# A nanobody against the transcriptional repressor of PBSX genes

Target, the repressor from Bacillales or a domain of it: MSFGKRLRSLRINKKLSQEELAKTLGLNRSTLARYELENTQPDYETLTKMADFFQVTTDYILGRVDDETTQLSISFSHGGEELTEDEKAHLEQELKKYRELKERFFHEKLRE

Starting nanobody (VHH), the binder: EVQLVESGGGLVQAGGSLRLSCVASGITISNENMAWYRQPPGNERDWVATIIIRSTVYADSVKGRFTVSRDNAKNTLYLQMNSLEPEDTATYYCWDIHRKIWGQGTLVTVSS

Predicted complex (target, then binder):
């Protein structure tokens, strides 16, 4: 998915009009529209603000990856003990499975 | 229930300063994308400023005079308004961008 399509998808998912998003980011609506059509590209500062606003990585919004990455601090305290390596591996596997299911659901929704 | 309550409005002379507060309940604002809007008498609501996790964005008309900040301990969003002008007269609203929740507003009147 291209940057313009990814940006539009993120905006629509948050139920924001082009005007609302543009105002929120300090842009003209026409400038945002050109980004979504891929007629122009944002500078680094604007791209970073978009990624922060949508809480995604710059790689995701650029369309370089299909996985969303959330900024979650995953620090587990379990009775004052850190997670074992076995527990970390299990959680990583469960997160991977969840991401795969989420991606599959998204693709099925697009076909229907 | 999520509520946003603005306060700190009042009558101030041109050139003066005022600090508005927006106290949130039912949510923790530390990672929320929040905005300030204002509605001048007889006009539509107009965007003033946005606070994102790592940055703030201001309308050109208020840049250098207004500052948005938040106090996570008090769960409060602030708008510091300096060098106030009669054109800043409006009802000021805080806005949780993603939850689509408005506060009730606080009136600021700037006299000559």
């Amino acid at each position: 998915m291209s940057f313009g399509k990814r940006l539009r998808s993120l905006r629509i998912n948050k139920k924001l009009s082009q005007e609302e998003l543009a105002k929120t980011l300090g842009l003209n609506r026409s400038t945002l529209a050109r980004y979504e059509l891929e007629n122009t590209q944002p500078d680094y500062e604007t791209l970073t603000k978009m990624a922060d606003f949508f809480q995604v990585t710059t790689d995701y919004i650029l369309g370089r990856v299909d996985d969303e990455t959330t900024q979650l601090s995953i620090s587990f305290s379990h009775g004052g003990e850190e997670l074992t390596e076995d527990e970390k591996a299990h959680l990583e596997q469960e997160l991977k499975k969840y991401r795969e299911l989420k991606e599959r659901f998204f693709h099925e929704k697009l076909r229907e | 229930e999520v509520q946003l309550v603005e306060s700190g409005g009042g009558l101030v002379q041109a050139g003066g300063s005022l600090r508005l507060s927006c106290v949130a309940s039912g949510i923790t604002i530390s990672n929320e994308n929040m905005a300030w809007y204002r509605q001048p008498p007889g006009n539509e609501r107009d965007w003033v400023a946005t606070i994102i996790i790592r940055s703030t964005v201001y309308a050109d008309s208020v840049k250098g005079r207004f500052t948005v900040s938040r106090d996570n301990a008090k769960n409060t969003l602030y708008l510091q308004m300096n060098s106030l002008e009669p054109e800043d007269t409006a009802t000021y609203y805080c806005w949780d961008i993603h939850r689509k929740i408005w506060g009730q507003g606080t009136l600021v009147t700037v006299s000559s």

The site on the target includes the helical residues Lys14, Glu20, Lys23, Thr24, Leu25, Lys49, Asp52 and Phe53, and the loop residues Lys15, Leu16, Gly26 and Gln55. Numbering runs sequentially along each chain and follows no antibody scheme. All structures and changes in binding described here are computational predictions, unconfirmed by measurement.

Every edit is in the binder, and each mutant is compared with the parent sequence, meaning the best design up to that point.

## The CDR3 and CDR1 loops

What happens with Ile97→Ser in CDR3?

Predicted binding is much weaker. Ile97 packs against the target's Phe53, whereas the mutant cannot be placed on the target with confidence. A small, polar serine probably offers too little hydrophobic surface to that aromatic ring. The parent sequence keeps Ile97.

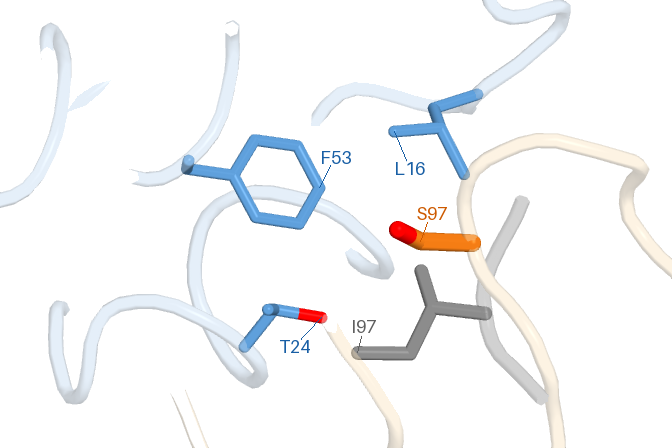
Ile97→Ser near the target's Leu16, Thr24 and Phe53, with the old side chain in gray, the new one in orange and target residues in blue. Dashes in these pictures mark polar contacts in a single prediction; the text goes by what most predictions agree on, which may be fewer bonds.

How does Asn33→Glu in CDR1 fare?

It is predicted to be very damaging and is dropped. Asn33 rests against the target's Phe53 and hydrogen-bonds to its backbone; with glutamate, no reliable binding arrangement emerges. Glutamate is longer, negatively charged and normally unable to donate a hydrogen bond, any of which could spoil this fit.

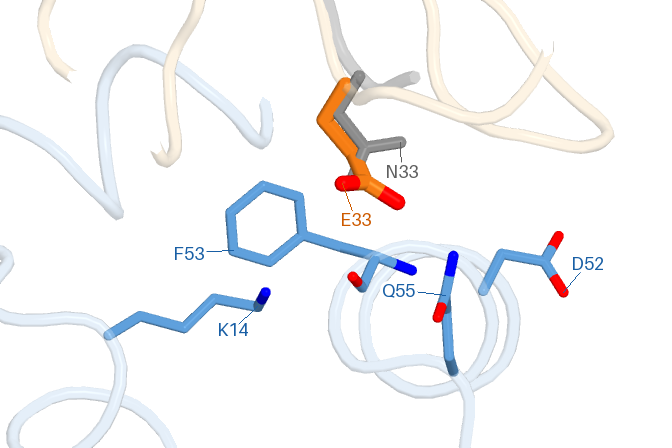
Asn33→Glu with the target's Lys14, Asp52, Phe53 and Gln55.

## Position 100 in CDR3 and its CDR2 counterparts

What does Lys100→Tyr do in CDR3?

This edit is predicted to weaken binding greatly, so the parent sequence stands. Lys100 hydrogen-bonds to the backbone of the target's Lys15. The mutant's position on the target is uncertain, but a long, rigid aromatic side chain may be hard to accommodate where flexible lysine fits.

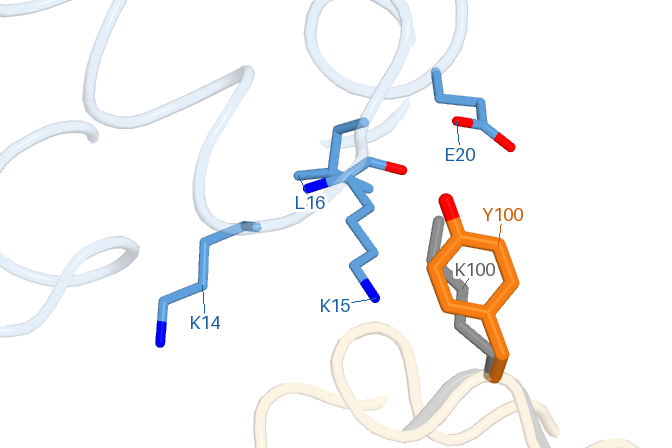
Lys100→Tyr laid onto the parent's pose, beside the target's Lys14, Lys15, Leu16 and Glu20.

And what does Lys100→His do?

Predicted binding is stronger. The hydrogen bond moves from the backbone of the target's Lys15 to that of Lys14, and histidine packs against Lys15. The binder's Trp95 and Ile97 also gain contact with the target's Leu16. A compact, mostly neutral ring plausibly lets CDR3 settle closer to this lysine-rich stretch. His100 joins the parent sequence.

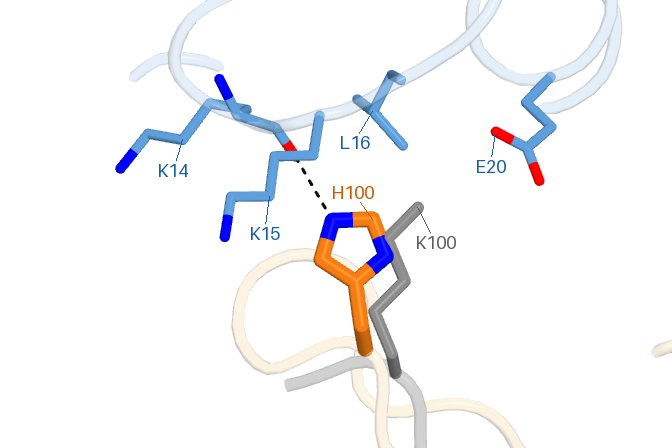
Lys100→His with the target's Lys14, Lys15, Leu16 and Glu20.

What follows from pairing Ile52→Gln in CDR2 with His100→Trp?

The pair is predicted to be very damaging and is discarded. In the parent, Ile52 lies against the target's Lys49, Asp52 and Phe53, while His100 engages Lys14 and Lys15. The mutant yields no trustworthy complex. Tryptophan may be too bulky, as tyrosine seems to be, or glutamine too polar; the two effects cannot be separated.

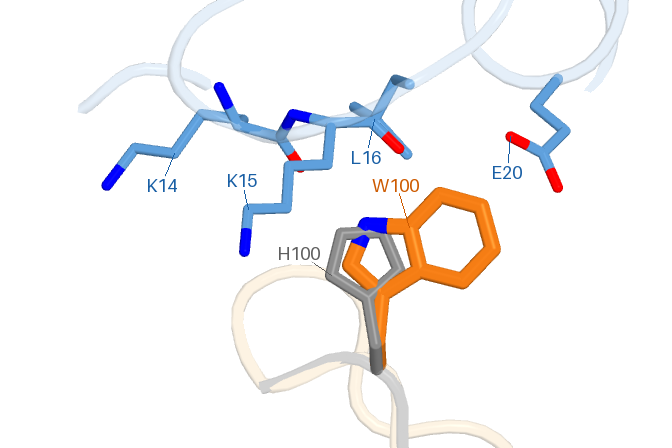
His100→Trp laid onto the parent's pose, near the target's Lys14, Lys15, Leu16 and Glu20.

What about Ile53→Arg in CDR2 together with His100→Arg?

Predicted binding is weaker, and neither edit is kept. Ile53 has no consistent target contact, while Arg53 packs against the target's Asp52 and forms a salt bridge with it. Arg100 retains the hydrogen bond to the Lys14 backbone but loses the packing on Lys15.

The binder also shifts. Its Val57 gains contact with the target's Leu25, but Trp47 leaves Gly26, and Trp95 and Ile97 both leave Leu16. The lost packing may outweigh the new salt bridge, though either edit could be responsible.

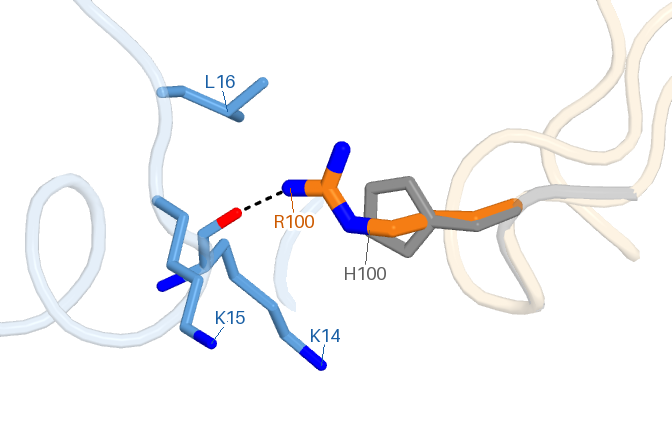
His100→Arg, with the old binder laid onto the new pose, beside the target's Lys14, Lys15 and Leu16.

## CDR2 and CDR3 around the target's Asp52 and Phe53

How does Ile52→Val fare?

It is predicted to weaken binding greatly, so Ile52 stays. Isoleucine touches the target's Lys49, Asp52 and Phe53, but the valine mutant has no dependable placement. Valine is also hydrophobic and branched, just one carbon smaller, which suggests that reach matters here.

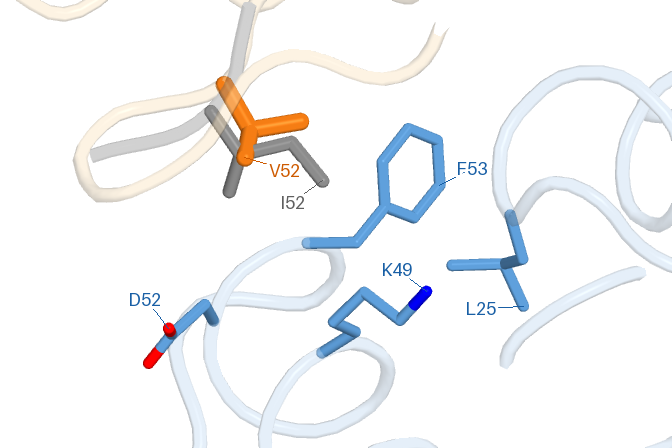
Ile52→Val with the target's Leu25, Lys49, Asp52 and Phe53.

What results from Arg54→Lys in CDR2 plus His98→Asp in CDR3?

Together they are predicted to be advantageous, and both enter the parent sequence. Arg54 packs against the target's Asp52 and forms a salt bridge with it, whereas Lys54 makes no lasting contact. His98 packs against the target's Lys14 and Phe53 and hydrogen-bonds to the Phe53 backbone; Asp98 trades all this for a salt bridge with Lys14. The binder's Asn31 also gains a backbone hydrogen bond to the target's Gln55.

An acidic side chain is a natural partner for this lysine-rich stretch, but neither edit is tested alone, so the gain belongs to the pair.

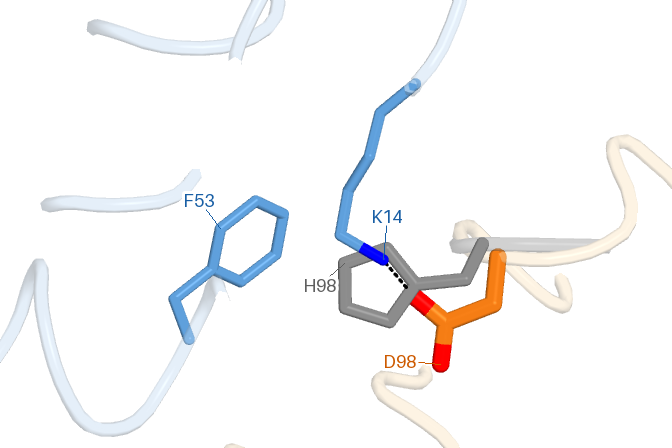
His98→Asp with the target's Lys14 and Phe53.

What is the effect of Ile52→Met?

This edit is predicted to strengthen binding and is carried forward. Methionine packs against the target's Asp52 and Phe53, as isoleucine does, and the new contacts appear next door. The binder's Ile53 now touches the target's Gln55, and Lys54 and Ser55 form backbone hydrogen bonds to Asp52. A longer, unbranched hydrophobic chain may preserve the reach that valine lacks while letting CDR2 settle against the target.

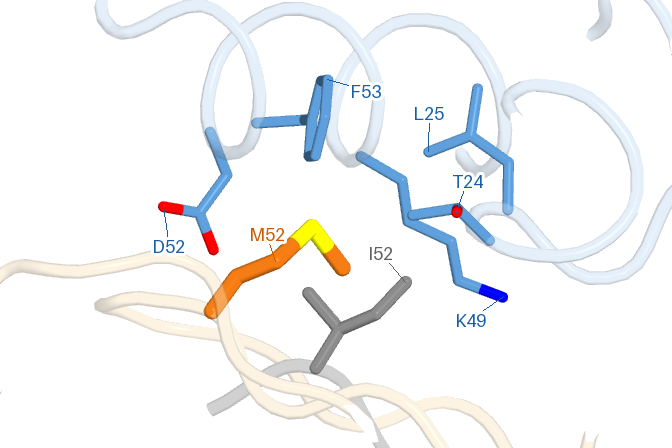
Ile52→Met with the target's Thr24, Leu25, Lys49, Asp52 and Phe53.

## The binder's loops near the target's Thr24 and Leu16

What happens with Thr50→Pro in CDR2?

Predicted binding is far weaker, and the edit is set aside. Thr50 packs against the target's Thr24 and hydrogen-bonds to its backbone. Proline has no hydroxyl to make such a bond and may also distort the binder's backbone, although the modelled complex is too uncertain to show either effect.

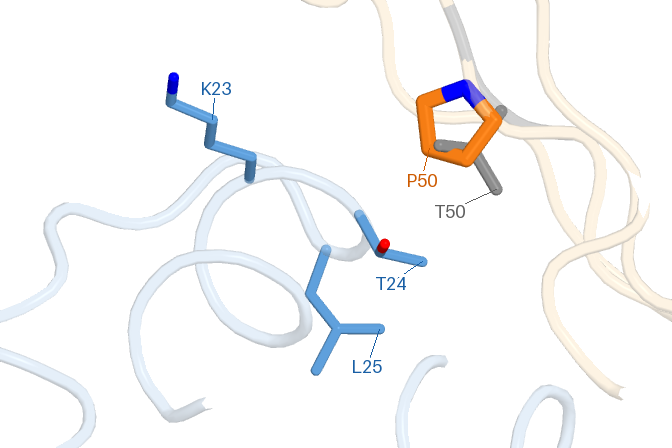
Thr50→Pro laid onto the parent's pose, near the target's Lys23, Thr24 and Leu25.

How do Thr28→Glu in CDR1 and Ile97→Thr fare together?

They are predicted to weaken binding, leaving the parent sequence unchanged. Neither residue at position 28 makes regular contact with the target. Ile97 spans the target's Leu16 and Phe53, while Thr97 touches only Phe53. This fits the earlier serine result and suggests a need for hydrophobic bulk, though an indirect effect of Glu28 remains possible.

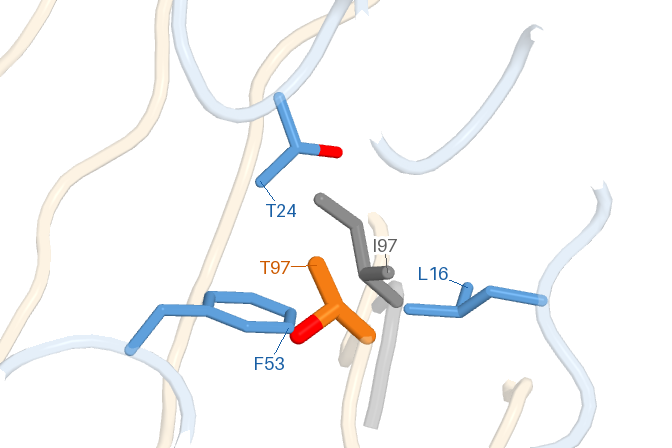
Ile97→Thr with the target's Leu16, Thr24 and Phe53.

What does Thr50→Ile do?

It is predicted to be very damaging, so Thr50 remains. The parent's hydrogen bond and packing with the target's Thr24 give way to a complex that cannot be modelled confidently. Isoleucine keeps threonine's branching but is larger and lacks the hydroxyl. Taken with proline, it suggests that a small hydrogen-bonding side chain is needed.

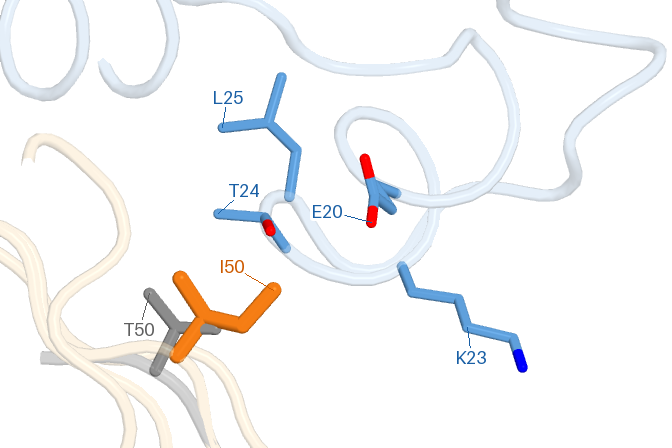
Thr50→Ile laid onto the parent's pose, near the target's Glu20, Lys23, Thr24 and Leu25.

What comes of Asn33→Thr combined with Trp95→Phe in CDR3?

Predicted binding is much weaker, and both edits are dropped. Thr33 still packs against the target's Phe53 but loses asparagine's hydrogen bond to that backbone. Trp95 lies against the target's Leu16 and Glu20, while the smaller Phe95 holds no stable contact.

The binder moves as well. Its Trp47 exchanges packing on the target's Thr24 for a hydrogen bond to the Lys23 backbone, Ile97 picks up Thr24, and His100 loses both Lys14 and Lys15. Shortening two contacting side chains may unseat the binder, but the share of each is unknown.

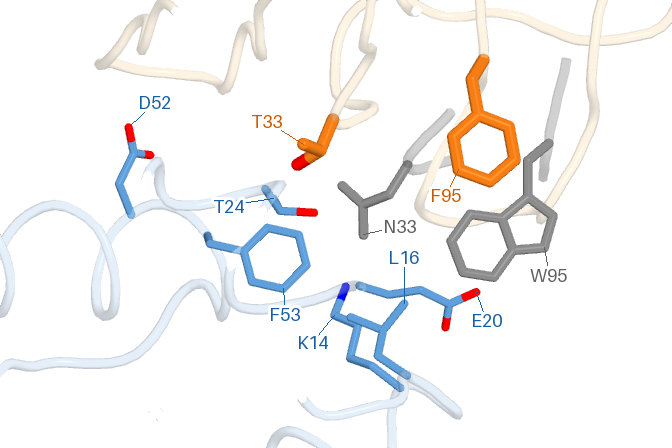
Asn33→Thr and Trp95→Phe with the target's Lys14, Leu16, Glu20, Thr24, Asp52 and Phe53.

## Positions 54 and 50 in CDR2

What is the effect of Lys54→Ala?

It is predicted to be tolerated, with binding about the same, and the parent sequence keeps lysine. In this parent, Lys54 packs against the target's Asp52 and hydrogen-bonds to it through the binder's backbone. Alanine loses the packing but keeps the bond, suggesting that lysine's length and charge add little.

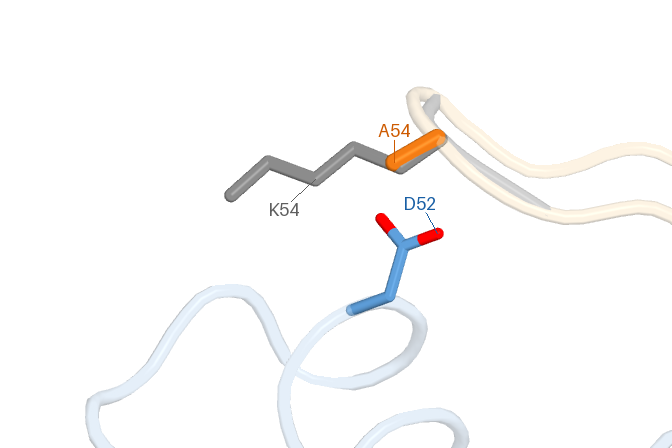
Lys54→Ala beside the target's Asp52.

And the effect of Lys54→Arg?

Predicted binding is essentially unchanged, so Lys54 again stays. Arginine makes the same backbone hydrogen bond and packing contact with the target's Asp52 as lysine. The salt bridge it forms in the starting design does not return, a reminder that a residue's contacts depend on its surroundings.

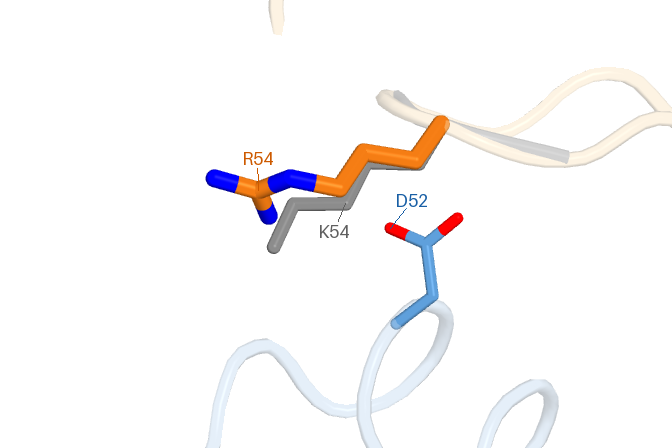
Lys54→Arg beside the target's Asp52.

How does Thr28→Ala with Thr50→Lys fare?

The combination is predicted to weaken binding greatly and is not kept. Thr28 has no regular target contact, Thr50 packs against and hydrogen-bonds to the target's Thr24, and the mutant finds no convincing position. Given the proline and isoleucine results, Lys50 is the likelier cause, though it is not isolated. Lysine can donate hydrogen bonds, but its length and charge probably suit this spot poorly.

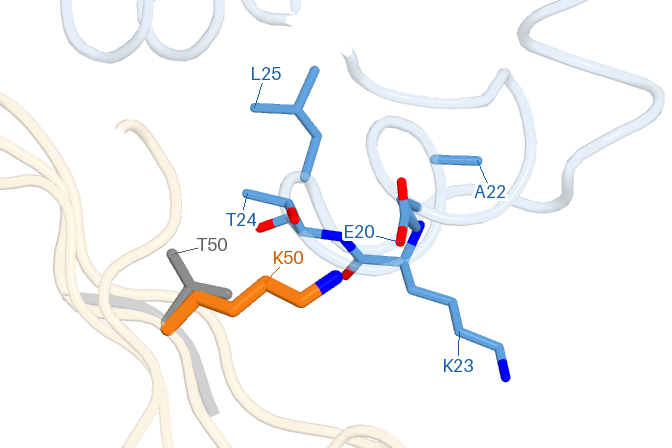
Thr50→Lys laid onto the parent's pose, near the target's Glu20, Ala22, Lys23, Thr24 and Leu25.

What happens with Lys54→Gly?

Predicted binding is weaker, and the parent sequence stands. Lysine's packing and backbone hydrogen bond with the target's Asp52 dwindle to a glancing contact, and the binder's Ser55 loses its own backbone bond to Asp52. Since alanine is tolerated, glycine's flexibility is a likelier explanation than the loss of a long side chain.

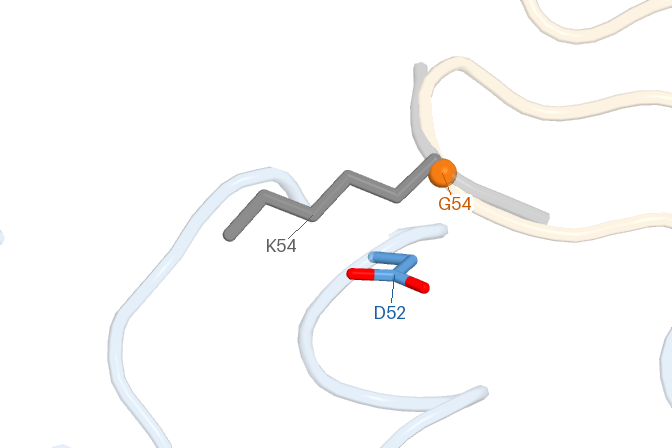
Lys54→Gly beside the target's Asp52.

## The whole interface

The best design carries Ile52→Met, Arg54→Lys, His98→Asp and Lys100→His. Its predicted binding is far stronger than that of the starting nanobody, and its interface is modelled with confidence.

Final sequence: EVQLVESGGGLVQAGGSLRLSCVASGITISNENMAWYRQPPGNERDWVATIMIKSTVYADSVKGRFTVSRDNAKNTLYLQMNSLEPEDTATYYCWDIDRHIWGQGTLVTVSS

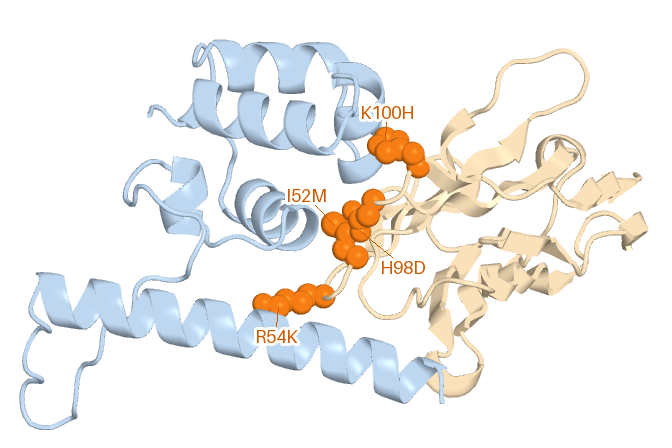
The final complex, with the target in pale blue, the binder in pale orange and side chains that differ from the start as orange spheres.

What does this target want from a binder?

The predictions favor hydrophobic side chains with enough reach around the target's Phe53 and Leu16: methionine at binder position 52, isoleucine at 97 and, on less direct evidence, tryptophan at 95. They also favor compact polar residues that bond to the target's backbone, with Asn33 at Phe53, Thr50 at Thr24 and His100 at Lys14.

The binder's Asp98 pairs with the target's Lys14, although its benefit is predicted only alongside Arg54→Lys. CDR2 residues 53 to 55 make backbone hydrogen bonds to the target's Asp52, and lysine, arginine or alanine serves about equally at 54. The framework's Asp46 forms a salt bridge with the target's Lys23, and Trp47 covers Lys23, Thr24 and Gly26, but neither is tested by an edit.

The predictions argue against shrinking positions 52 or 97, replacing Asn33 or Thr50, placing a large aromatic at 100, or putting glycine at 54. They also give little reason to pursue a new salt bridge at the expense of existing packing.